Antibody mutations against an XRE family transcriptional regulator

The target is an XRE family transcriptional regulator from Enterobacterales.

Target sequence: MSSDYEKKLKEIRVSEGLTQAEFADITGVNIGTIKNYESGNREVGLSVVDRVIKSRDFEKYTIWLMTGKTNEAAGQISPSLSPDGQERTSPSQTSRKTGTRRG

Starting antibody Fv, numbered sequentially along each chain: VH: EVQLVQSGAEVKKPGSSVKVSCKASGGTLSNYIVSWVRQAPGQGLEWMGGIMPGFGLTNYAQKFQGRVTITADESTSTAYMELSSLRSEDTAVYYCARQPIFIPEGDDPSWGQGTLVTVSS VL: NFMLTQPHSVSESPGKTVTISCTRSSGNIGHHYGYWYQQRPGSAPTTVIYRDSNRPSGVPDRFSGSIDSSSNSASLTISGLKTEDEADYYCQSLDNNDNDVVFGGGTKLTVL

Predicted structure:
């Protein structure tokens, strides 16, 4: 049920090109909490998940975060990261909205 | 339309506990966040906590940490809020509210009718 | 902690337009979705705006919501005021701490 939230949240952060500090600023999640779940020291709770899915920049990942699936018709995508570590334009991404990055 | 139907009014003594129920009639709580919000007489709205029943996630407002427990039973589409160690300042109307996790999927946000809890000796 | 500040009251005549402000004291209102609730006397709240600008079914399009990052505020605008709009209005946003959800103090709208 709540398995893999920690990994998926890190994938969102990395795919957006954000540091832990930048991710904390945008989501309102305490940076210590981010450090703990990314290191495997703590499971993610509702407050973290809810803050991320209510962030304008990350709302597009909500279905993927919660279910592992995407919904092209609703603009719901997965994080993209190329095998060479570069953010890639993927044909499997379904979002048509311009995401606003906040650095 | 989904209606959130809450349990009836309660009169409680200080130091006791109350458990308020919130049933989603004609719908589900899966894929929703259910929030509990209270309103003391003549006052504004105060968030107490929430639950994502389909995902087993809960969160509580810092003010109520240690006194509030929020649970849900997906098989009956019912959420519960239990508040312990009641004091007179806990006299309020207690509301549940439901909003979809996934947009645009899911029904519109909705509120229960409220449950008056009076704490008096 | 942060606060959402609303005017205590506003009033306006039927048929006119009113705007209710909701100013965030710290953090960036532009990071999270905002919500607006209406509460008529003696009734439960109802949602009139969710996720900044969306209206639930049955909420007329004369209700609109907006966000202004430069003033760190949200606004609820009600055009074509009707006497039935007379109510208390609350904004909601996320706390920039471990407290997840904060409401504004509420605004009493009187339609004269």
């Amino acid at each position: 049920m709540s398995s893999d939230y920690e990994k998926k949240l890190k994938e969102i952060r990395v795919s957006e090109g954000l540091t832990q500090a930048e991710f904390a600023d945008i989501t309102g999640v305490n940076i210590g909490t981010i450090k703990n779940y990314e290191s495997g020291n703590r499971e993610v709770g509702l407050s973290v998940v809810d803050r991320v899915i209510k962030s304008r920049d990350f709302e597009k990942y909500t279905i993927w975060l919660m279910t592992g699936k995407t919904n092209e018709a609703a603009g719901q995508i997965s994080p993209s990261l190329s095998p060479d570590g570069q953010e890639r334009t993927s044909p499997s991404q379904t979002s048509r909205k311009t995401g606003t990055r906040r650095g | 339309e989904v209606q959130l139907v809450q349990s009836g009014a309660e009169v409680k003594k200080p130091g006791s506990s109350v458990k308020v129920s919130c049933k989603a009639s004609g719908g589900t709580l899966s894929n929703y966040i259910v929030s509990w919000v209270r309103q003391a007489p003549g006052q504004g709205l105060e968030w107490m906590g929430g639950i994502m029943p389909g995902f087993g996630l809960t969160n509580y407002a810092q003010k109520f940490q240690g006194r509030v427990t929020i649970t849900a039973d997906e098989s009956t589409s019912t959420a519960y809020m239990e508040l312990s160690s009641l004091r007179s300042e806990d006299t309020a109307v207690y509301y549940c509210a439901r909003q979809p996790i996934f947009i645009p999927e899911g029904d519109d946000p909705s509120w229960g009718q409220g449950t008056l809890v009076t704490v008096s000796s | 902690n942060f606060m959402l500040t609303q005017p205590h009251s506003v009033s306006e005549s039927p048929g006119k337009t009113v705007t209710i402000s909701c100013t965030r004291s710290s953090g960036n209102i532009g990071h999270h979705y905002g919500y607006w609730y209406q509460q008529r006397p003696g009734s439960a709240p109802t949602t009139v705006i969710y996720r900044d600008s969306n209206r639930p079914s049955g909420v007329p399009d004369r209700f609109s919501g907006s966000i202004d990052s430069s003033s760190n505020s949200a606004s609820l605008t009600i055009s074509g005021l009707k006497t039935e709009d007379e109510a208390d209005y609350y904004c909601q946003s996320l706390d920039n701490n471990d407290n997840d959800v904060v409401f504004g103090g509420g605004t009493k709208l009187t339609v004269l």

All structures and binding effects described here are computed, not measured.

Step 1. Assume light-chain I29→E and D95→G are introduced, at positions whose backbones hydrogen-bond to target R56 and R51, respectively. Does binding drop?

Prediction: No, it rises sharply, and this variant becomes the current lead. Both backbone bonds persist, while light-chain H31 gains a hydrogen bond to target D57 and light-chain R51 to the backbone of target I53. The loops may settle better, though neither mutation can be credited alone.

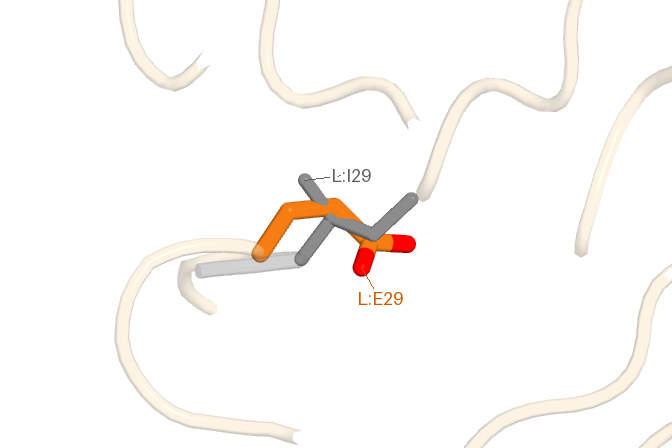
Light-chain I29→E, old side chain gray and new orange, with no target residue (blue in other close-ups) near enough to draw. Here and below, any dashes link polar atoms that lie close in one sampled model; the text goes by what most predictions agree on, which may be fewer bonds.

Step 2. Heavy-chain Q99 grazes target K54, and heavy-chain I103 grazes target E59. What do Q99→E and I103→L do to the interaction?

Prediction: They tighten it, and both are carried forward. E99 forms a salt bridge with target K54, while L103 makes no lasting contact. Charge pairing is a plausible reason.

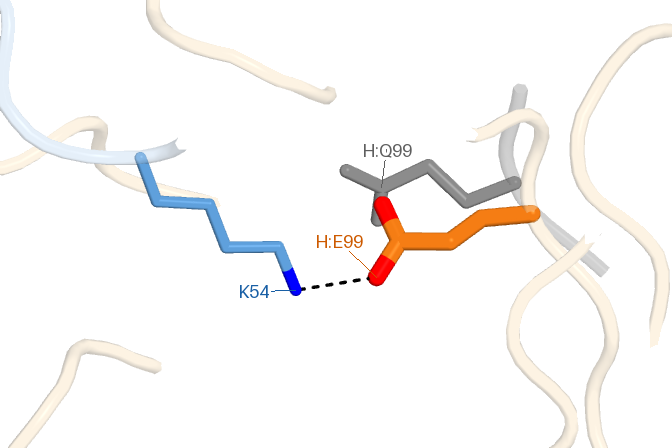
Heavy-chain Q99→E beside target K54.

Step 3. Heavy-chain L57 rests against target Y5, G45, L46 and V49, and heavy-chain F102 against target T62, I63 and M66. True or false: L57→I with F102→Y weakens binding?

Prediction: True, it becomes far weaker, and the current lead stays. I57 loses target Y5 and G45, and Y102 loses M66. Earlier branching or an added hydroxyl may fit these largely nonpolar surfaces poorly.

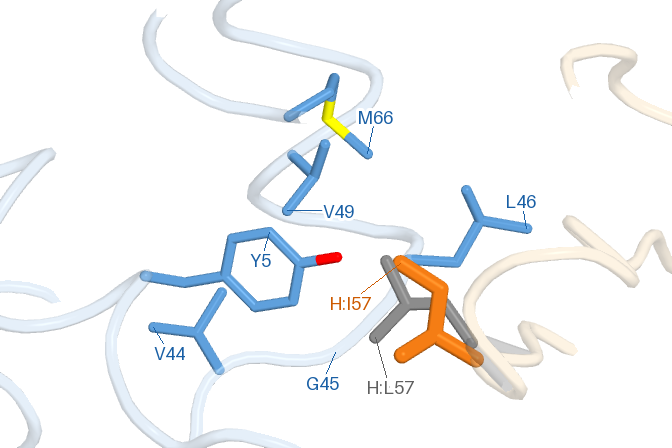
Heavy-chain L57→I near target Y5, G45, L46 and V49.

Step 4. Light-chain D98 touches target V29 and hydrogen-bonds to T33, S47 and R51. Statement: D98→H, with heavy-chain L57→F at the target's Y5/V49 patch, impairs recognition. True?

Prediction: True, recognition suffers. F57 trades target V49 for M66, while H98 gives up the aspartate's hydrogen bonds and engages target N30. Either larger side chain may be hard to accommodate.

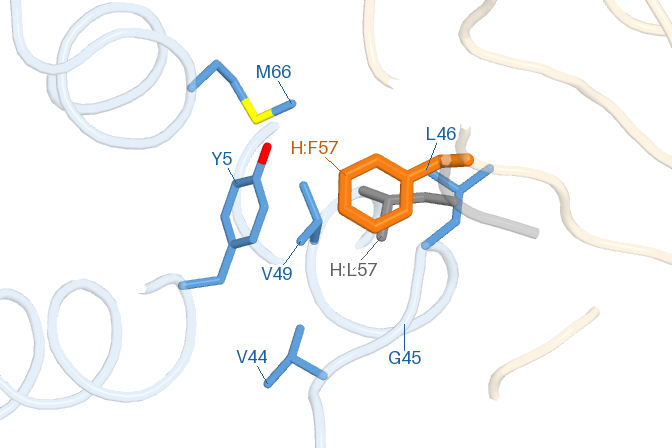
Heavy-chain L57→F near target Y5, L46, V49 and M66.

Step 5. Light-chain E29 bonds through its backbone to target R56, and light-chain V101 has no stable target contact. Is a variant with E29→I and V101→R preferred over the current lead?

Prediction: No, they bind about equally. I29 only brushes target R56. R101 forms a salt bridge with target D50 but lies near K54, so attraction and repulsion may cancel.

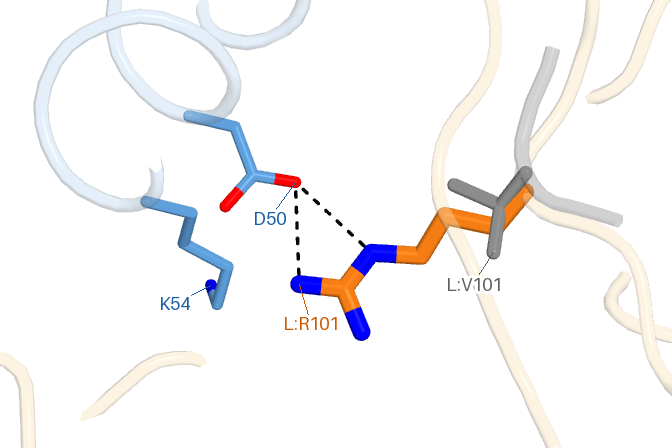
Light-chain V101→R with target D50 and K54.

Step 6. Heavy-chain F102 covers target T62, I63 and M66, and the backbone of light-chain D100 bonds to target R51. With F102→L and D100→E, is binding tightened or loosened?

Prediction: Loosened, by the look of it. L102 exchanges target M66 for Q76, and E100 scarcely reaches target R51. Either mutation could be responsible.

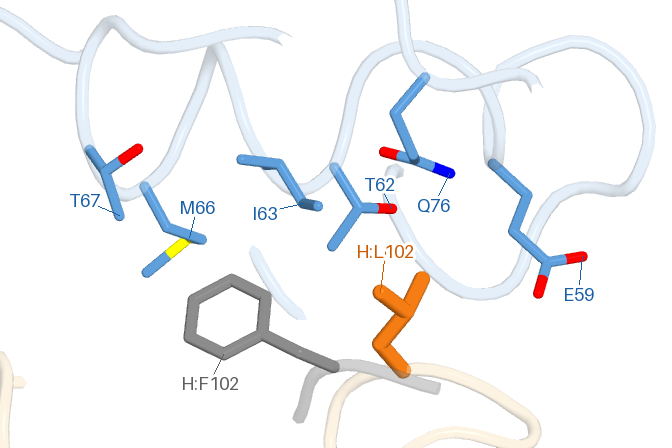
Heavy-chain F102→L near target T62, I63, M66 and Q76.

Step 7. Light-chain E29 and H32 both bond through their backbones to target R56. H32 also lies against target T27 and S55 and hydrogen-bonds to the I26 and T27 backbone. Assume E29→I and H32→L are introduced. Does binding drop?

Prediction: No, it rises, and both mutations join the current lead, restoring the starting I29. L32 gives up the histidine's side-chain bonds but keeps its packing, and the bonds to target R56 remain. A nonpolar side chain may suit this spot, although L32 is not tested alone.

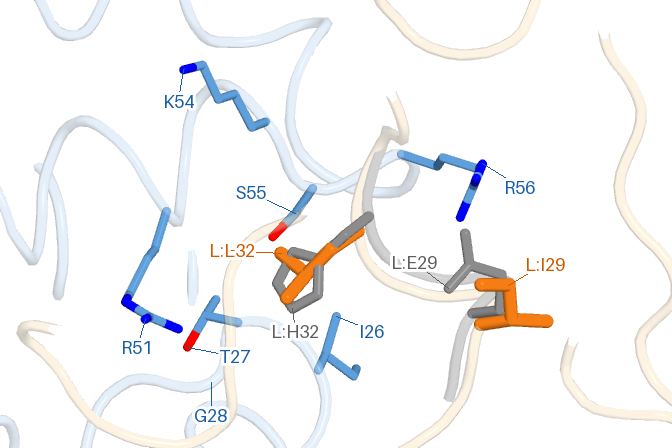
Light-chain H32→L and E29→I near target T27, S55 and R56.

Step 8. Light-chain L32 sits against target T27 and S55, and the light-chain G95 backbone bonds to target R51. What do L32→Y and G95→D do to the interaction?

Prediction: They loosen it. Y32 leaves target S55 for G28. D95 gains a salt bridge with target R51, but light-chain N97 and D98 lose their backbone bonds to that arginine. Extra bulk may unsettle either loop.

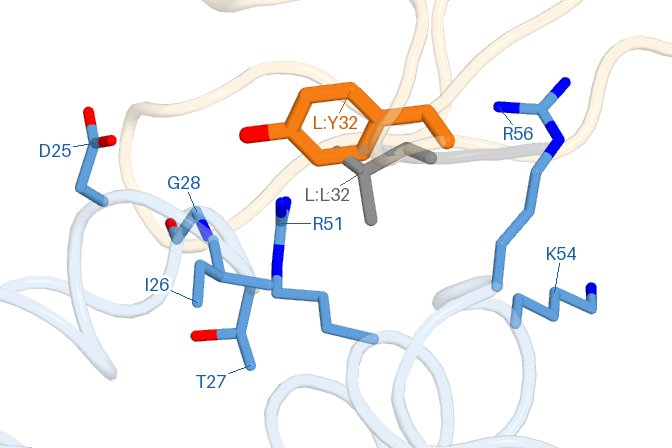
Light-chain L32→Y near target T27, G28 and R56.

Step 9. Heavy-chain E105 skims target N71, while light-chain Y33 lies against target K54, R56 and E59. True or false: E105→M with Y33→Q weakens binding?

Prediction: False, binding barely shifts, and neither is kept. M105 only brushes target I63. Q33 retains target K54 and hydrogen-bonds to E59, perhaps compensating for the lost ring.

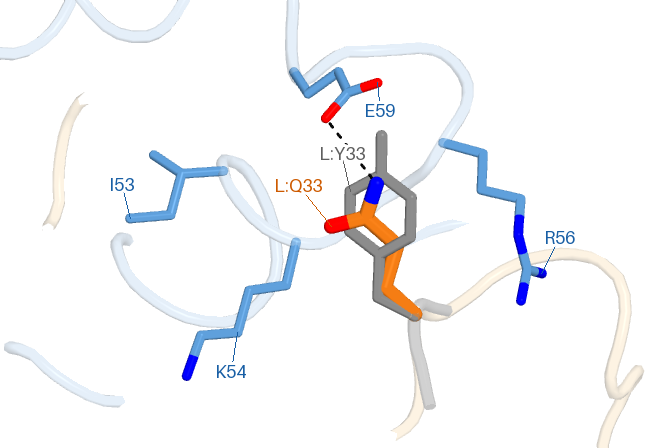
Light-chain Y33→Q near target K54, R56 and E59.

Step 10. Heavy-chain T58 pairs backbone to backbone with target L46, and light-chain D98 hydrogen-bonds to target N30, T33 and R51. Statement: T58→G with D98→N impairs recognition. True?

Prediction: Not true; recognition stays about level, and the current lead stands. G58 makes only glancing contact with target L46, but N98 preserves the aspartate's bonds, suggesting that its charge is dispensable.

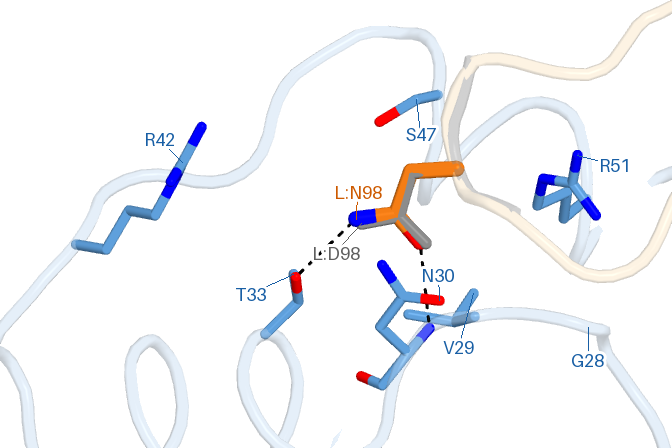
Light-chain D98→N near target N30, T33 and R51.

Step 11. The light-chain G30 backbone bonds to target R56, and light-chain L94 leans on target R51 and K54. Is a variant with G30→E and L94→D preferred over the current lead?

Prediction: No, the current lead binds better. D94 forms a salt bridge with target R51 but leaves K54. E30 loses its target contact, and light-chain I29 and L32 lose contacts too. These losses may outweigh the new charge pair.

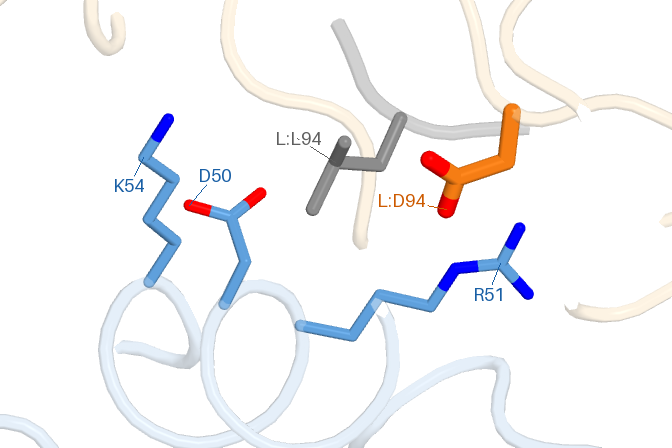
Light-chain L94→D with target D50, R51 and K54.

Step 12. Light-chain L32 contacts target T27, S55 and R56, while light-chain R51 grazes target I53 and E59. With light-chain L32→K and R51→L, is binding tightened or loosened?

Prediction: Greatly loosened. K32 keeps only its backbone bond to target R56, and L51 hardly reaches target K54. A charge may be unwelcome where leucine sat, though removing the arginine could also matter.

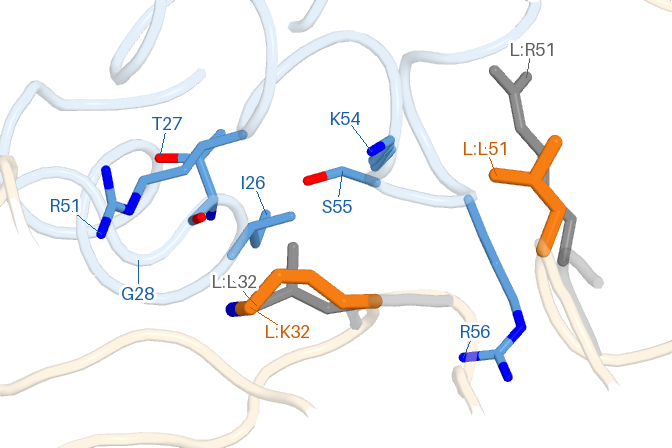
Light-chain L32→K and R51→L near target T27, K54, S55 and R56.

Step 13. Light-chain H31 bonds to target D25 and R56 and touches I26, while light-chain L32 rests on target T27 and S55. Assume H31→R and L32→Y are introduced. Does binding drop?

Prediction: Yes, steeply. R31 gains a salt bridge with target D25, and Y32 hydrogen-bonds to target T27, G28 and R51, but again leaves S55. Light-chain I29 also loses its bond to target R56, hinting that the larger residues displace the loop.

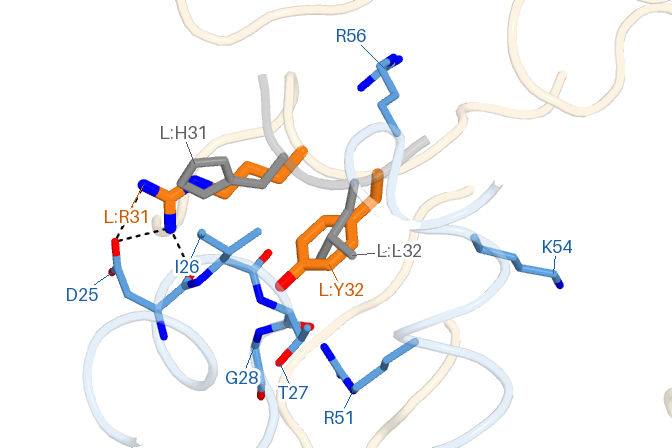
Light-chain L32→Y and H31→R near target D25, T27, G28 and R56.

Step 14. Heavy-chain E105 lightly touches target N71, and light-chain G30 bonds through its backbone to target R56. What do E105→L and G30→V do to the interaction?

Prediction: Nothing notable, so the current lead is unchanged. L105 skims target I63, and V30 keeps the backbone bond, which apparently does not require glycine.

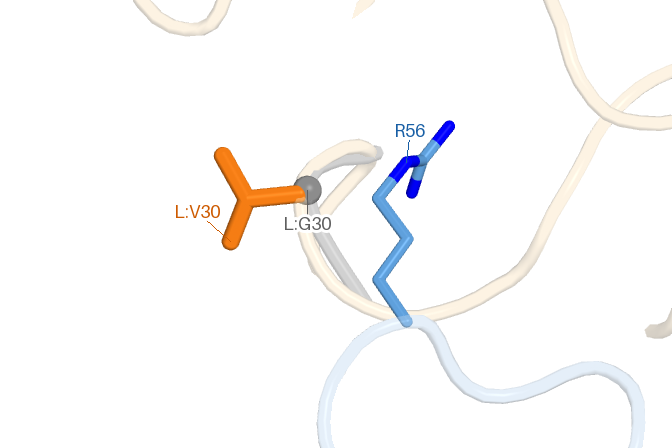
Light-chain G30→V beside target R56.

Step 15. Heavy-chain F102 contacts target T62, I63 and M66, and light-chain D98 bonds to target N30, T33 and R51. True or false: F102→V with D98→N weakens binding?

Prediction: False, it hardly moves, and neither is adopted. N98 swaps target R51 for G28. V102 trades target M66 for Q76, as leucine does in step 6, so its contacts do not explain the different outcome.

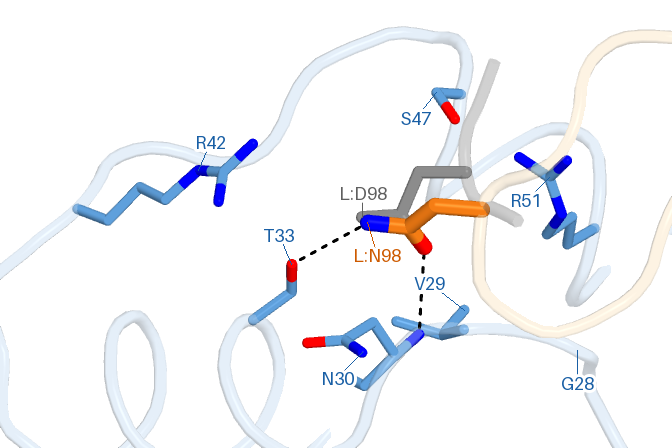
Light-chain D98→N near target G28, N30, T33 and R51.

Step 16. Heavy-chain L57 spans target Y5, G45, L46 and V49, while light-chain D98 holds target N30, T33 and R51. Statement: L57→Y with D98→E impairs recognition. True?

Prediction: True, recognition is impaired. Y57 loses target V49, and E98 keeps target N30 and T33 but loses R51. As in step 4, a ring may fit less well than leucine, though the longer acid could contribute.

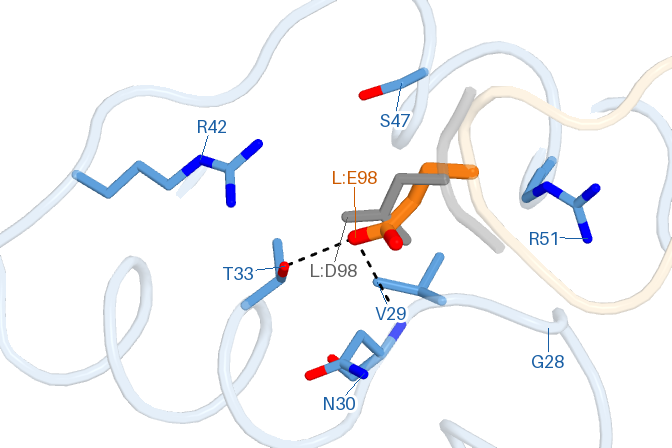
Light-chain D98→E near target V29, N30, T33 and R51.

Step 17. Light-chain D52 forms a salt bridge with target R56, and light-chain N96 brushes target G28, N30 and R51. Is a variant with D52→Q and N96→W preferred over the current lead?

Prediction: No, neither binds clearly better. Q52 loses the salt bridge, while W96 settles against target D25, I26 and G28. The gain may offset the loss.

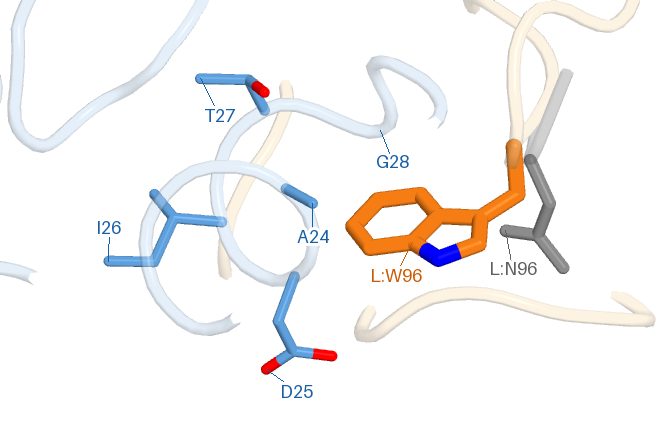
Light-chain N96→W near target D25, I26 and G28.

The best design overall comes from step 7 and is predicted to bind far better than the start. It carries heavy-chain Q99→E and I103→L and light-chain H32→L and D95→G.

Final sequence: VH: EVQLVQSGAEVKKPGSSVKVSCKASGGTLSNYIVSWVRQAPGQGLEWMGGIMPGFGLTNYAQKFQGRVTITADESTSTAYMELSSLRSEDTAVYYCAREPIFLPEGDDPSWGQGTLVTVSS VL: NFMLTQPHSVSESPGKTVTISCTRSSGNIGHLYGYWYQQRPGSAPTTVIYRDSNRPSGVPDRFSGSIDSSSNSASLTISGLKTEDEADYYCQSLGNNDNDVVFGGGTKLTVL

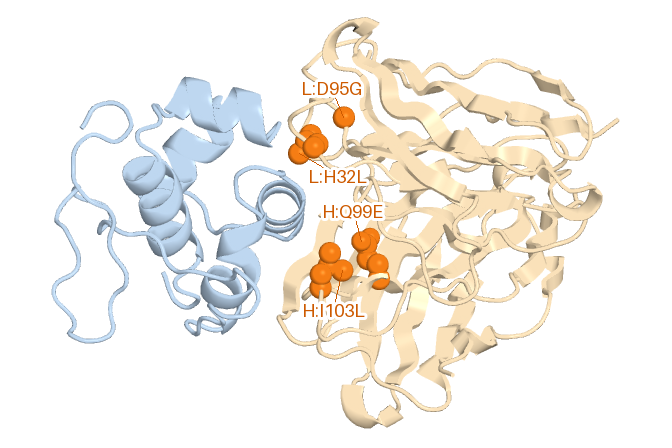
The final complex, target pale blue and antibody pale orange, with side chains that differ from the start as orange spheres.

In the heavy chain, the predictions favor an acid at 99 facing target K54 and nonpolar side chains at 52, 55, 57 and 102 against target L46, V49, I63 and M66. Leucine looks best at 57. Phenylalanine serves at 102, although valine is tolerated in one pairing.

In the light chain, they favor backbone hydrogen bonds from residues 29 to 32 to target R56, and from G95, N97, D98 and D100 to target R51. They also favor leucine at 32 against target T27 and S55, leucine at 94 against target R51 and K54, and a short polar side chain, aspartate or asparagine, at 98.

The predictions discourage isoleucine or aromatic rings at heavy-chain 57, tyrosine or lysine at light-chain 32, larger residues at light-chain 98, and salt bridges gained at the cost of existing packing. Because every step pairs mutations, each single-position preference remains an inference.